The target was a MoaD/ThiS family protein, one of a group of small sulfur carriers with a ubiquitin-like fold, and the sequence used may represent a single domain. The site spanned a helical surface, neighboring loops and strands, and the C-terminal tail. The binder was a 126-residue nanobody. All complexes were modeled, and every binding outcome is a prediction rather than a measurement.

Target sequence: MMVRVSGALLRFTDYRRTINVPAPTVEAGLTELAEQYRPLRPVLFDRAGRVRRAHKIFLNGEQLAGDDLSRTAGDADSLDLLLAVSGG

Starting nanobody: QVQLVESGGGLVQPGGSLRLSCAASGSSADYNEMGWYRQAPGKQRELVAHIFSSGRIRYADSVKGRFTISRDNAKNTVYLQMNSLKPEDTAVYYCNELRVYDDDDDDDSDDITESWGQGTQVTVSS

A model of the two together, with the target as the first chain:
């Protein structure tokens, strides 16, 4: 799947907006992304290994719930990863 | 509330040096990233350097070898040593912090916050 990163998360992916992440599921793809970009790991995942609620995740434009990340993903799929931060 | 206070900007000749400081206030976080960005007139804001709480560092290619980022965790302060300054380094330099909190009791609030300083002007001119 193609993972699209924007906003404050770009600092963790070397300012690459689109990363190809081959994986069988959305969750597996996010895990692999965090292995490729190690500083992203504590921002993306909590200590229990769950994706933090601050992230909004869209698969082909459909927002996924936190327990829906086992959904199958393939090469034609697009994942948008958005971080909603409190701003001052 | 997190406040970021930059200092150390100024006017310097080409080839000169400056040291920027940024102190962050507020309670400690489980993980944070601190860094410097800069914006020249008419240009988009760009990365200069990041330092993570793990100690991992990243520089923009345009400053690598000339700038050094460091942090003092006890003071929650990040520093940017800028050497061999060039006219193209002229910009407003902004401190930034992204904080992450791991707290099971705070499930209905944001785990992640981002803060910006007001900026400090760096001018490199003969």
């Amino acid at each position: 799947m193609m993972v699209r990163v924007s906003g404050a998360l770009l600092r963790f992916t070397d300012y690459r907006r689109t990363i190809n992440v081959p994986a069988p599921t959305v969750e597996a793809g996010l895990t692999e992304l965090a292995e490729q970009y190690r500083p992203l790991r504590p921002v993306l995942f909590d200590r229990a290994g769950r994706v933090r609620r601050a992230h909004k995740i869209f698969l082909n434009g459909e927002q996924l719930a936190g327990d829906d990340l086992s959904r199958t993903a393939g090469d034609a799929d697009s994942l948008d990863l958005l971080l909603a931060v409190s701003g001052g | 509330q997190v406040q970021l206070v930059e200092s150390g900007g100024g006017l310097v000749q080409p080839g000169g040096s400056l040291r920027l400081s940024c102190a962050a206030s507020g309670s400690s976080a489980d993980y944070n990233e601190m860094g410097w960005y800069r914006q020249a007139p008419g240009k988009q804001r760009e990365l200069v350097a990041h330092i993570f709480s793990s100690g991992r560092i990243r520089y923009a290619d345009s400053v690598k070898g000339r700038f050094t980022i460091s942090r003092d965790n006890a003071k929650n302060t990040v520093y940017l040593q800028m050497n061999s300054l060039k006219p193209e380094d002229t910009a407003v330099y902004y401190c930034n912090e992204l904080r992450v909190y791991d707290d099971d009791d705070d499930d209905d609030s944001d785990d992640i916050t981002e803060s910006w300083g007001q900026g400090t002007q760096v001018t490199v001119s003969s």

Residues are numbered sequentially along each chain, not by an antibody scheme. In the starting model, all three CDRs and part of the framework met the target, around hydrophobic F12, Y15, P39, V43 and L83 and charged R11, D14, R47 and R52. Each round made substitutions in the baseline, the best nanobody so far.

Round 1 combined Y31R and D102S. Y31 (CDR1) had rested on target P42 and V43, and D102 (CDR3) had formed salt bridges with target R47 and R52. Predicted affinity stayed about level, and the baseline was retained. R31 kept only P42 and S102 grazed R47, suggesting that the lost contacts were dispensable or offset by small gains elsewhere.

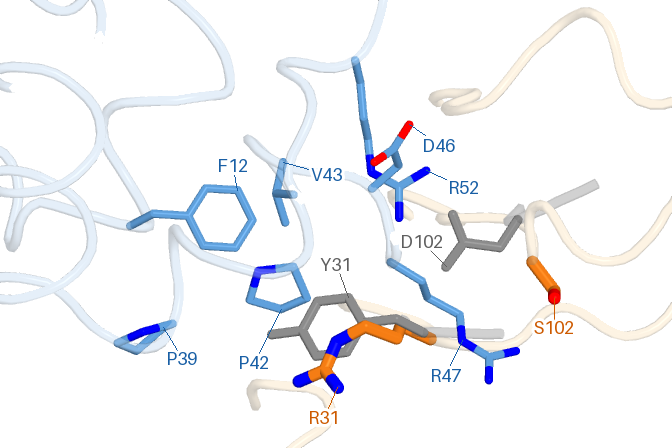
Y31R and D102S near target P42, V43, R47 and R52, with old side chains in gray, new ones in orange and target residues in blue. In every panel, a dashed line is a polar contact in that particular model; the text counts only contacts that most of the models share.

Round 2 introduced E33R and R58Y. E33 (CDR1) had touched target F12 and paired with R11, while R58 (CDR2) had paired with target D14. Predicted binding declined sharply, and both were discarded. No reliable pose emerged, but removing these salt bridges while placing a positive charge beside target R11 was a plausible cause.

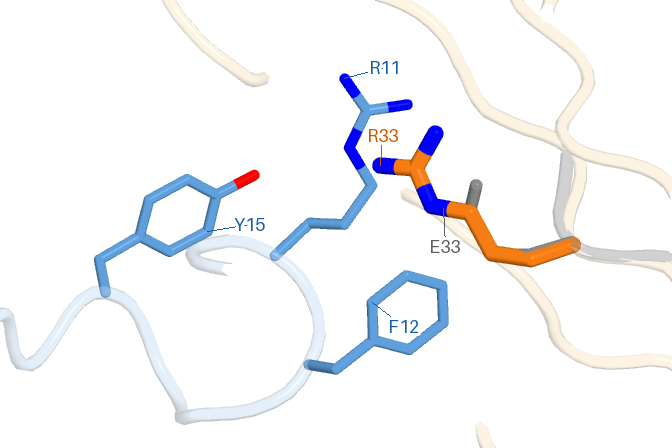
E33R with target R11, F12 and Y15.

Round 3 tested F52L, N96Q, D110E and I112T. F52 (CDR2) had covered target F12 and P39. In CDR3, N96 had hydrogen-bonded to target R11, D110 had no stable partner, and I112 had lain against target V43, R52, A54 and L83. The predicted effect was strongly detrimental, and the set was dropped. The complex could not be modeled confidently, though polar threonine may have suited the largely hydrophobic site of I112 poorly.

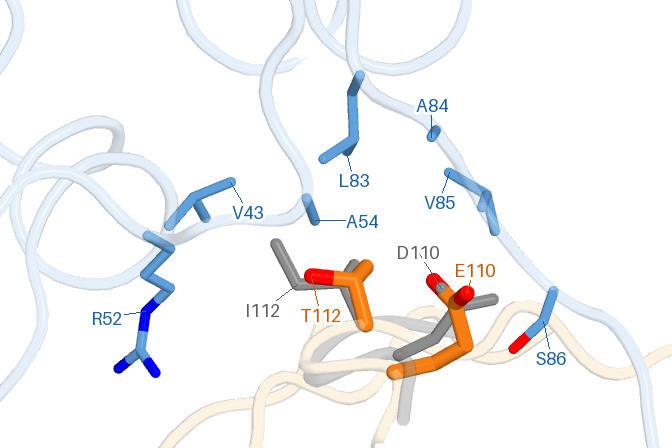
I112T and D110E near target V43, R52, A54, L83 and S86.

Round 4 brought E33Y, S54E, R56K and D111E. E33 had contacted target R11 and F12, and R56 (CDR2) target P39, whereas S54 and D111 had no lasting contacts. The mutant looked like an improvement in the predictions and became the baseline. Y33 lay against R11 and F12, K56 kept P39, E54 brushed it, and E111 formed a salt bridge with target R52. Aromatic packing and the longer acid's reach may both have helped, but neither was isolated.

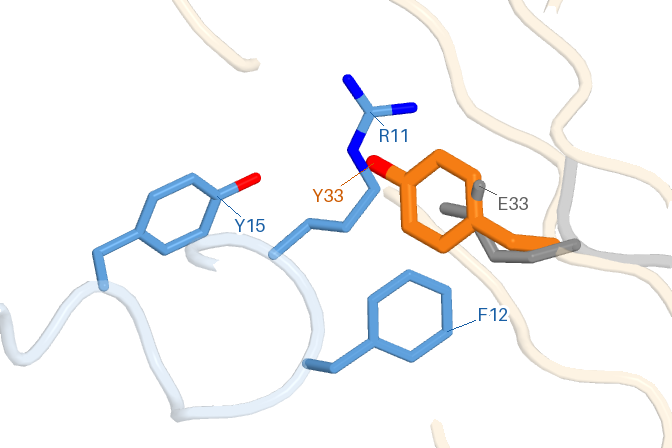
E33Y with target R11, F12 and Y15.

Round 5 paired the reversion K56R with D110K. K56 had touched target P39, and D110 by now hydrogen-bonded to target S86. Modeled affinity hardly moved, so neither was kept. R56 still met P39, while K110 only skimmed S86. Either basic residue appeared to serve at 56, and the hydrogen bond seemed expendable.

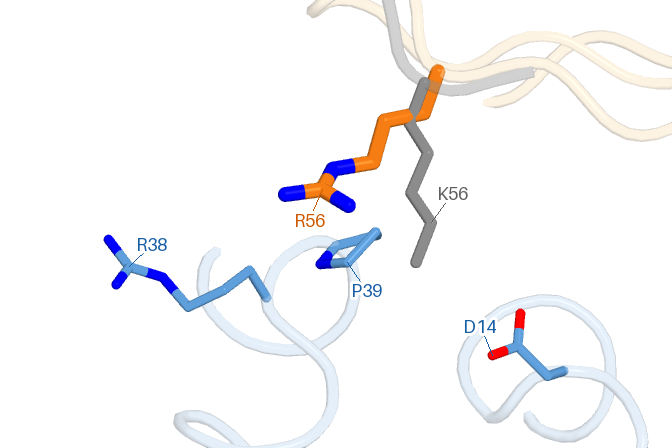
K56R with target D14, R38 and P39.

Round 6 comprised E54D, D105N, D108I and I112V. E54 had grazed target P39, and D105 and D108 had no steady partners. I112 had contacted target V43, R52, A54 and L83, with a backbone hydrogen bond to S86. Binding was predicted to decline, and the baseline stood. V112 kept only L83 and the backbone bond, the other new residues made no stable contact, and E111 lost target R52. Valine, one carbon shorter, may have underfilled the site.

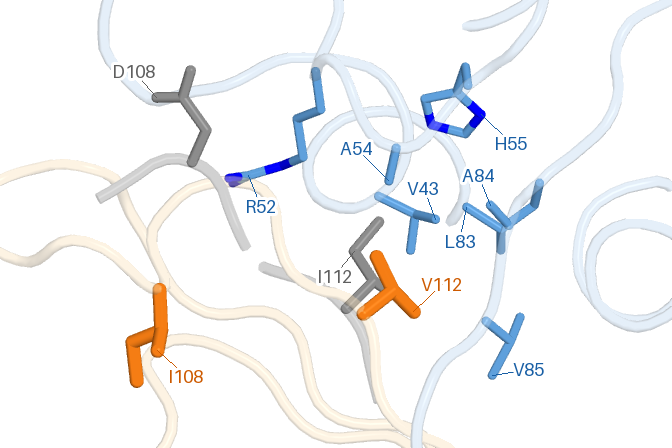
I112V and D108I near target V43, R52, A54 and L83.

Round 7 applied Y33L, R58K, L98I and E111D. Y33 had contacted target R11 and F12, R58 target D14 and Y15, L98 (CDR3) target F12, and E111 target R52. The computed effect was about neutral, and the set was not adopted. Each replacement preserved those partners, and I98 also reached R11. Retained hydrophobicity and charges could explain this, although opposing effects might have canceled.

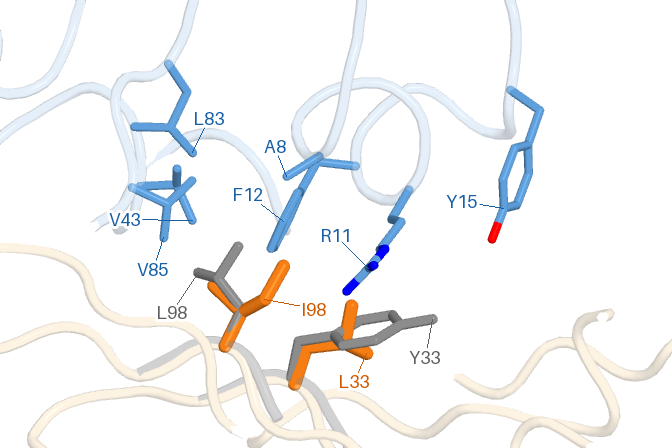
L98I and Y33L near target A8, R11, F12 and Y15.

Round 8 tested Y31L, F52V, R58H and N96T. Y31 had touched target P42 and V43, and F52 target F12 and P39. R58 had paired with target D14 beside Y15, and N96 had hydrogen-bonded to target R11. In the predictions the mutant was comparable to the baseline, which remained. L31 kept P42, V52 and T96 kept their predecessors' contacts, and H58 lay against D14 and Y15 without a salt bridge. Smaller residues thus appeared tolerable here.

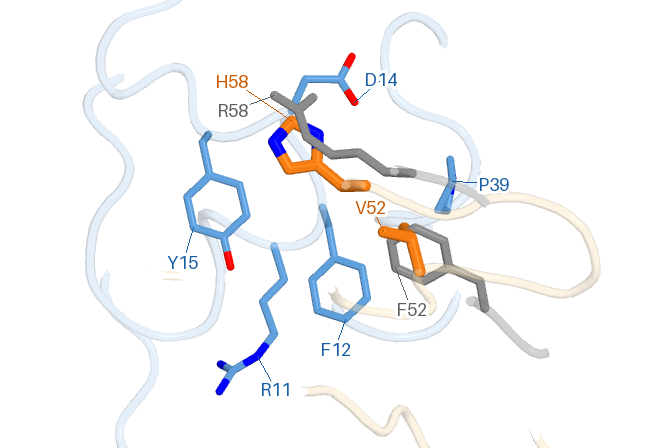
F52V and R58H with target R11, F12, D14, Y15 and P39.

Round 9 revisited R58K and L98I alone. R58 had engaged target D14 and Y15, and L98 only target F12. Predicted affinity rose, and both were carried forward. K58 preserved the arginine's contacts, I98 spread across target A8, R11 and F12, and Y33 gained a hydrogen bond to target Y15. Branched isoleucine may have fitted this helical surface better, though its contribution was not separated from that of lysine. In round 7, Y33L or E111D had presumably masked the benefit.

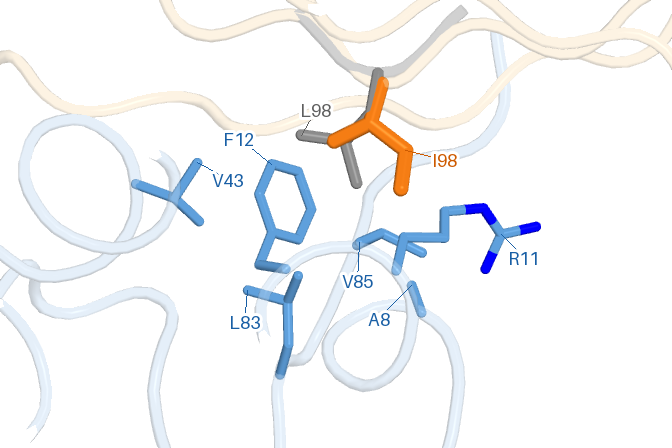
L98I with target A8, R11, F12 and V85.

Round 10 introduced I98Y and I112M. I98 had covered target A8, R11 and F12, while I112 had met target V43, A54 and L83 and bonded to the S86 backbone. Modeled binding fell steeply, and both were rejected. Y98 left R11 and extended to target V43, L83 and V85. M112 reached target R52 and H55 but lost V43 and the backbone bond. The bulky ring may have intruded on the space used by residue 112.

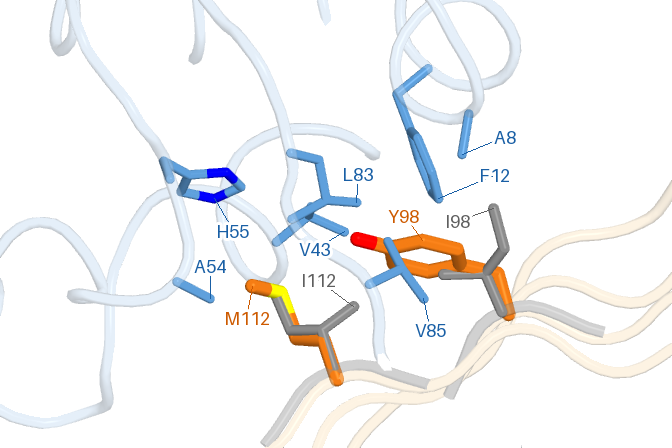
I112M and I98Y with target A8, F12, V43, A54, H55 and L83.

Round 11 combined F52Y, I112T, E114D and S115N. F52 had covered target F12 and P39, and I112 target V43, A54 and L83. E114 (CDR3) had engaged target R11, V85 and the S86 backbone, while S115 grazed target G88. The effect on predicted binding was severely unfavorable, and none was kept. Y52 added a hydrogen bond to the R11 backbone, D114 kept its partners, and N115 brushed target G87. T112 gained V85 but lost V43 and A54, again suggesting a poor hydrophobic fit, although binder Y37 also lost a hydrogen bond to R11.

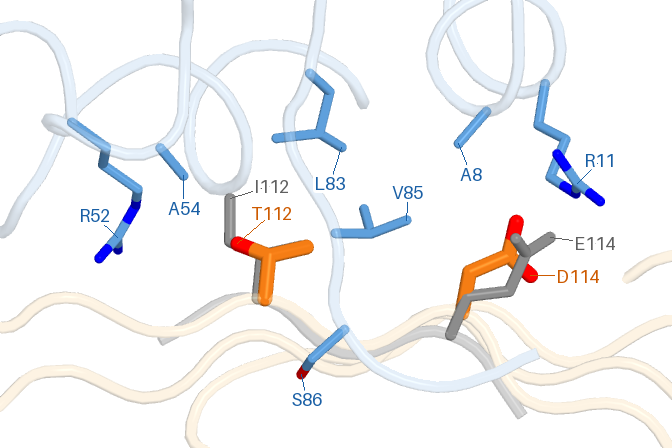
I112T and E114D with target R11, A54, L83, V85 and S86.

Round 12 comprised H50V, F52M, D108Q and E114G. H50 (CDR2) had hydrogen-bonded to target Y15, F52 had touched target F12 and P39, D108 had been free, and E114 had engaged target R11, V85 and S86. The mutant was predicted to be a large step backward and was discarded. V50 lost its contact, M52 kept only F12, Q108 grazed target R53, and G114 retained just the backbone bond. Losing the R11 salt bridge and the hydrogen bonds from H50 and Y33 to Y15 probably contributed.

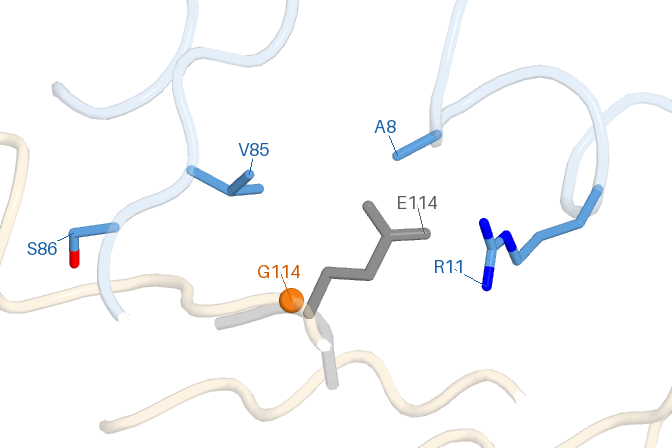
E114G with target A8, R11, V85 and S86.

Round 13 paired Y33W with T113K. Y33 had lain against target R11 and F12 and hydrogen-bonded to Y15, and T113 (CDR3) had rested on target S86. Computed affinity dropped markedly, leaving the baseline unchanged. W33 kept F12 but traded R11 and Y15 for target P42 and V43, and K113 scarcely met S86. Binder D30 lost a salt bridge to target R47, and E114 its backbone bond. The larger indole may have displaced the binder, though the lysine could also have been responsible.

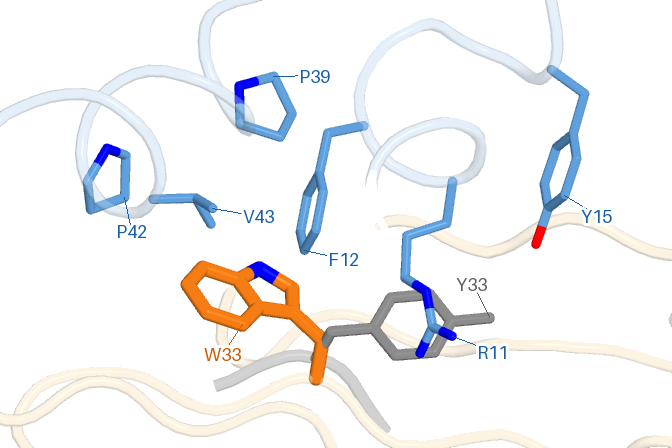
Y33W with target R11, F12, Y15, P42 and V43.

Round 14 tested N96E and I98Y. N96 had hydrogen-bonded to target R11, and I98 had covered target A8, R11 and F12. Predicted binding weakened greatly, and the pair was dropped. E96 formed a salt bridge with R11, but E114 lost its own, and Y98 exchanged F12 for target V85. As in round 10, tyrosine may have been too large for this position.

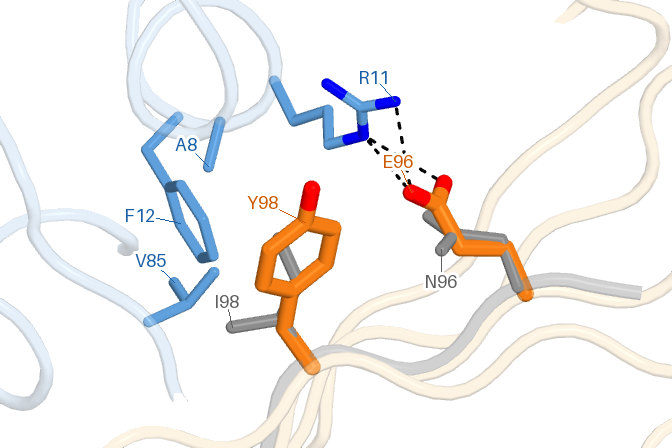
I98Y and N96E with target A8, R11, F12 and V85.

Round 15 applied Y101Q and D108W in CDR3. Y101 had only brushed target R52, and D108 had no steady partner. The modeled effect was essentially neutral, and neither was adopted. Q101 made no stable contact, W108 settled on target R53 and A54, and I98 lost target A8. The added packing may have been too peripheral to matter, or offset by those losses.

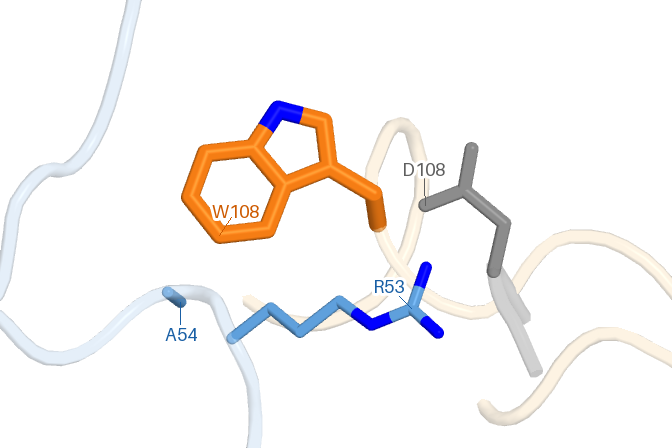
D108W with target R53 and A54, the old binder superimposed on the new pose.

Round 16 combined I98Y with D107N. I98 had contacted target A8, R11 and F12, whereas D107 had no lasting contact. The mutant looked far poorer in the predictions and was rejected. Y98 kept those partners and added target L83, and N107 remained free, but the hydrogen bonds from Y33 to target Y15 and from I112 to target S86 disappeared. With rounds 10 and 14, this implicated the tyrosine, whose bulk probably disturbed neighboring interactions.

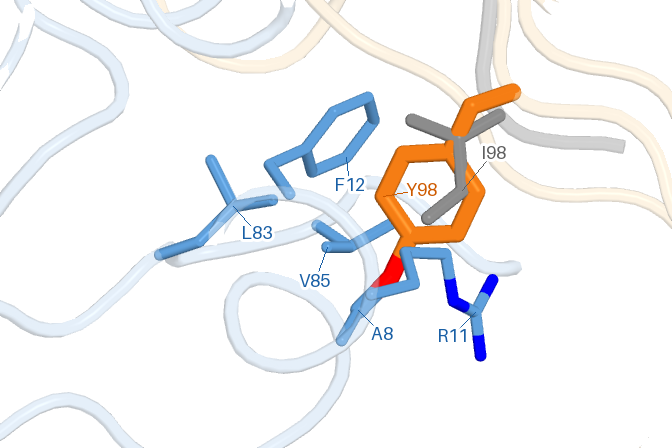
I98Y with target A8, R11, F12, L83 and V85.

Round 17 paired N96E with T113I. N96 had hydrogen-bonded to target R11, and T113 had rested on target S86. Predicted affinity increased, and this variant became the baseline. E96 lay against R11 and formed a salt bridge, this time with that of E114 intact, although I98 no longer touched R11. I113 only skimmed target S86 and G87. The new charge pair was the likelier source of the gain, which would attribute the decline in round 14 to I98Y, but N96E was never tested alone.

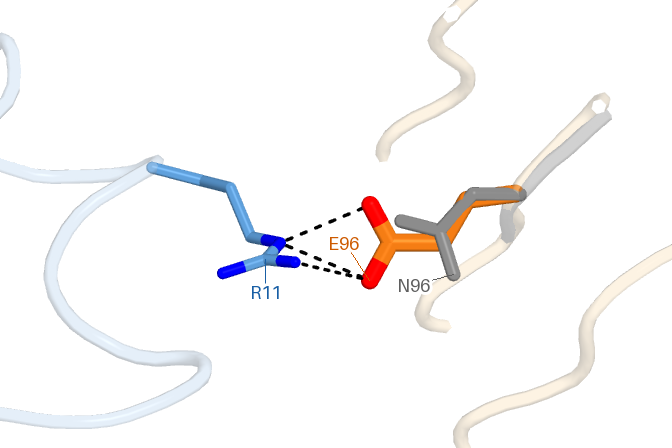
N96E with target R11.

The round 17 design was the best overall, with a confidently modeled interface and far better predicted binding than the start. It carried E33Y, S54E, R56K, R58K, N96E, L98I, D111E and T113I.

Final nanobody: QVQLVESGGGLVQPGGSLRLSCAASGSSADYNYMGWYRQAPGKQRELVAHIFSEGKIKYADSVKGRFTISRDNAKNTVYLQMNSLKPEDTAVYYCEEIRVYDDDDDDDSDEIIESWGQGTQVTVSS

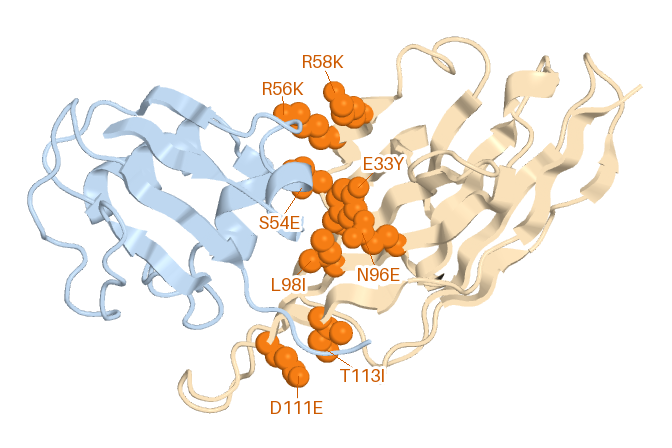
The final complex, with the target in pale blue, the binder in pale orange and side chains differing from the start as orange spheres.

Overall, the predictions favored closely fitting hydrophobic residues bordered by complementary charges. Target R11 was best served by glutamates at binder positions 96 and 114. Isoleucine suited position 98, against target A8 and F12, and position 112, against target A54 and L83, while the backbones of 112 and 114 bonded to target S86. Tyrosine at 33 covered target R11 and F12 and, with framework Y37 and H50, engaged target Y15. A hydrophobic residue at 52 met target F12 and P39, and lysine at 58 paired with target D14. Positions 31, 56, 101, 102, 108 and 110 appeared more tolerant.

The predictions most consistently disfavored tyrosine at 98. Threonine, valine or methionine at 112, arginine or tryptophan at 33, and glycine at 114 also occurred only in poorer designs, though always alongside other substitutions. Added contacts did not reliably improve predicted binding, particularly when a larger side chain gained them at the expense of nearby hydrogen bonds.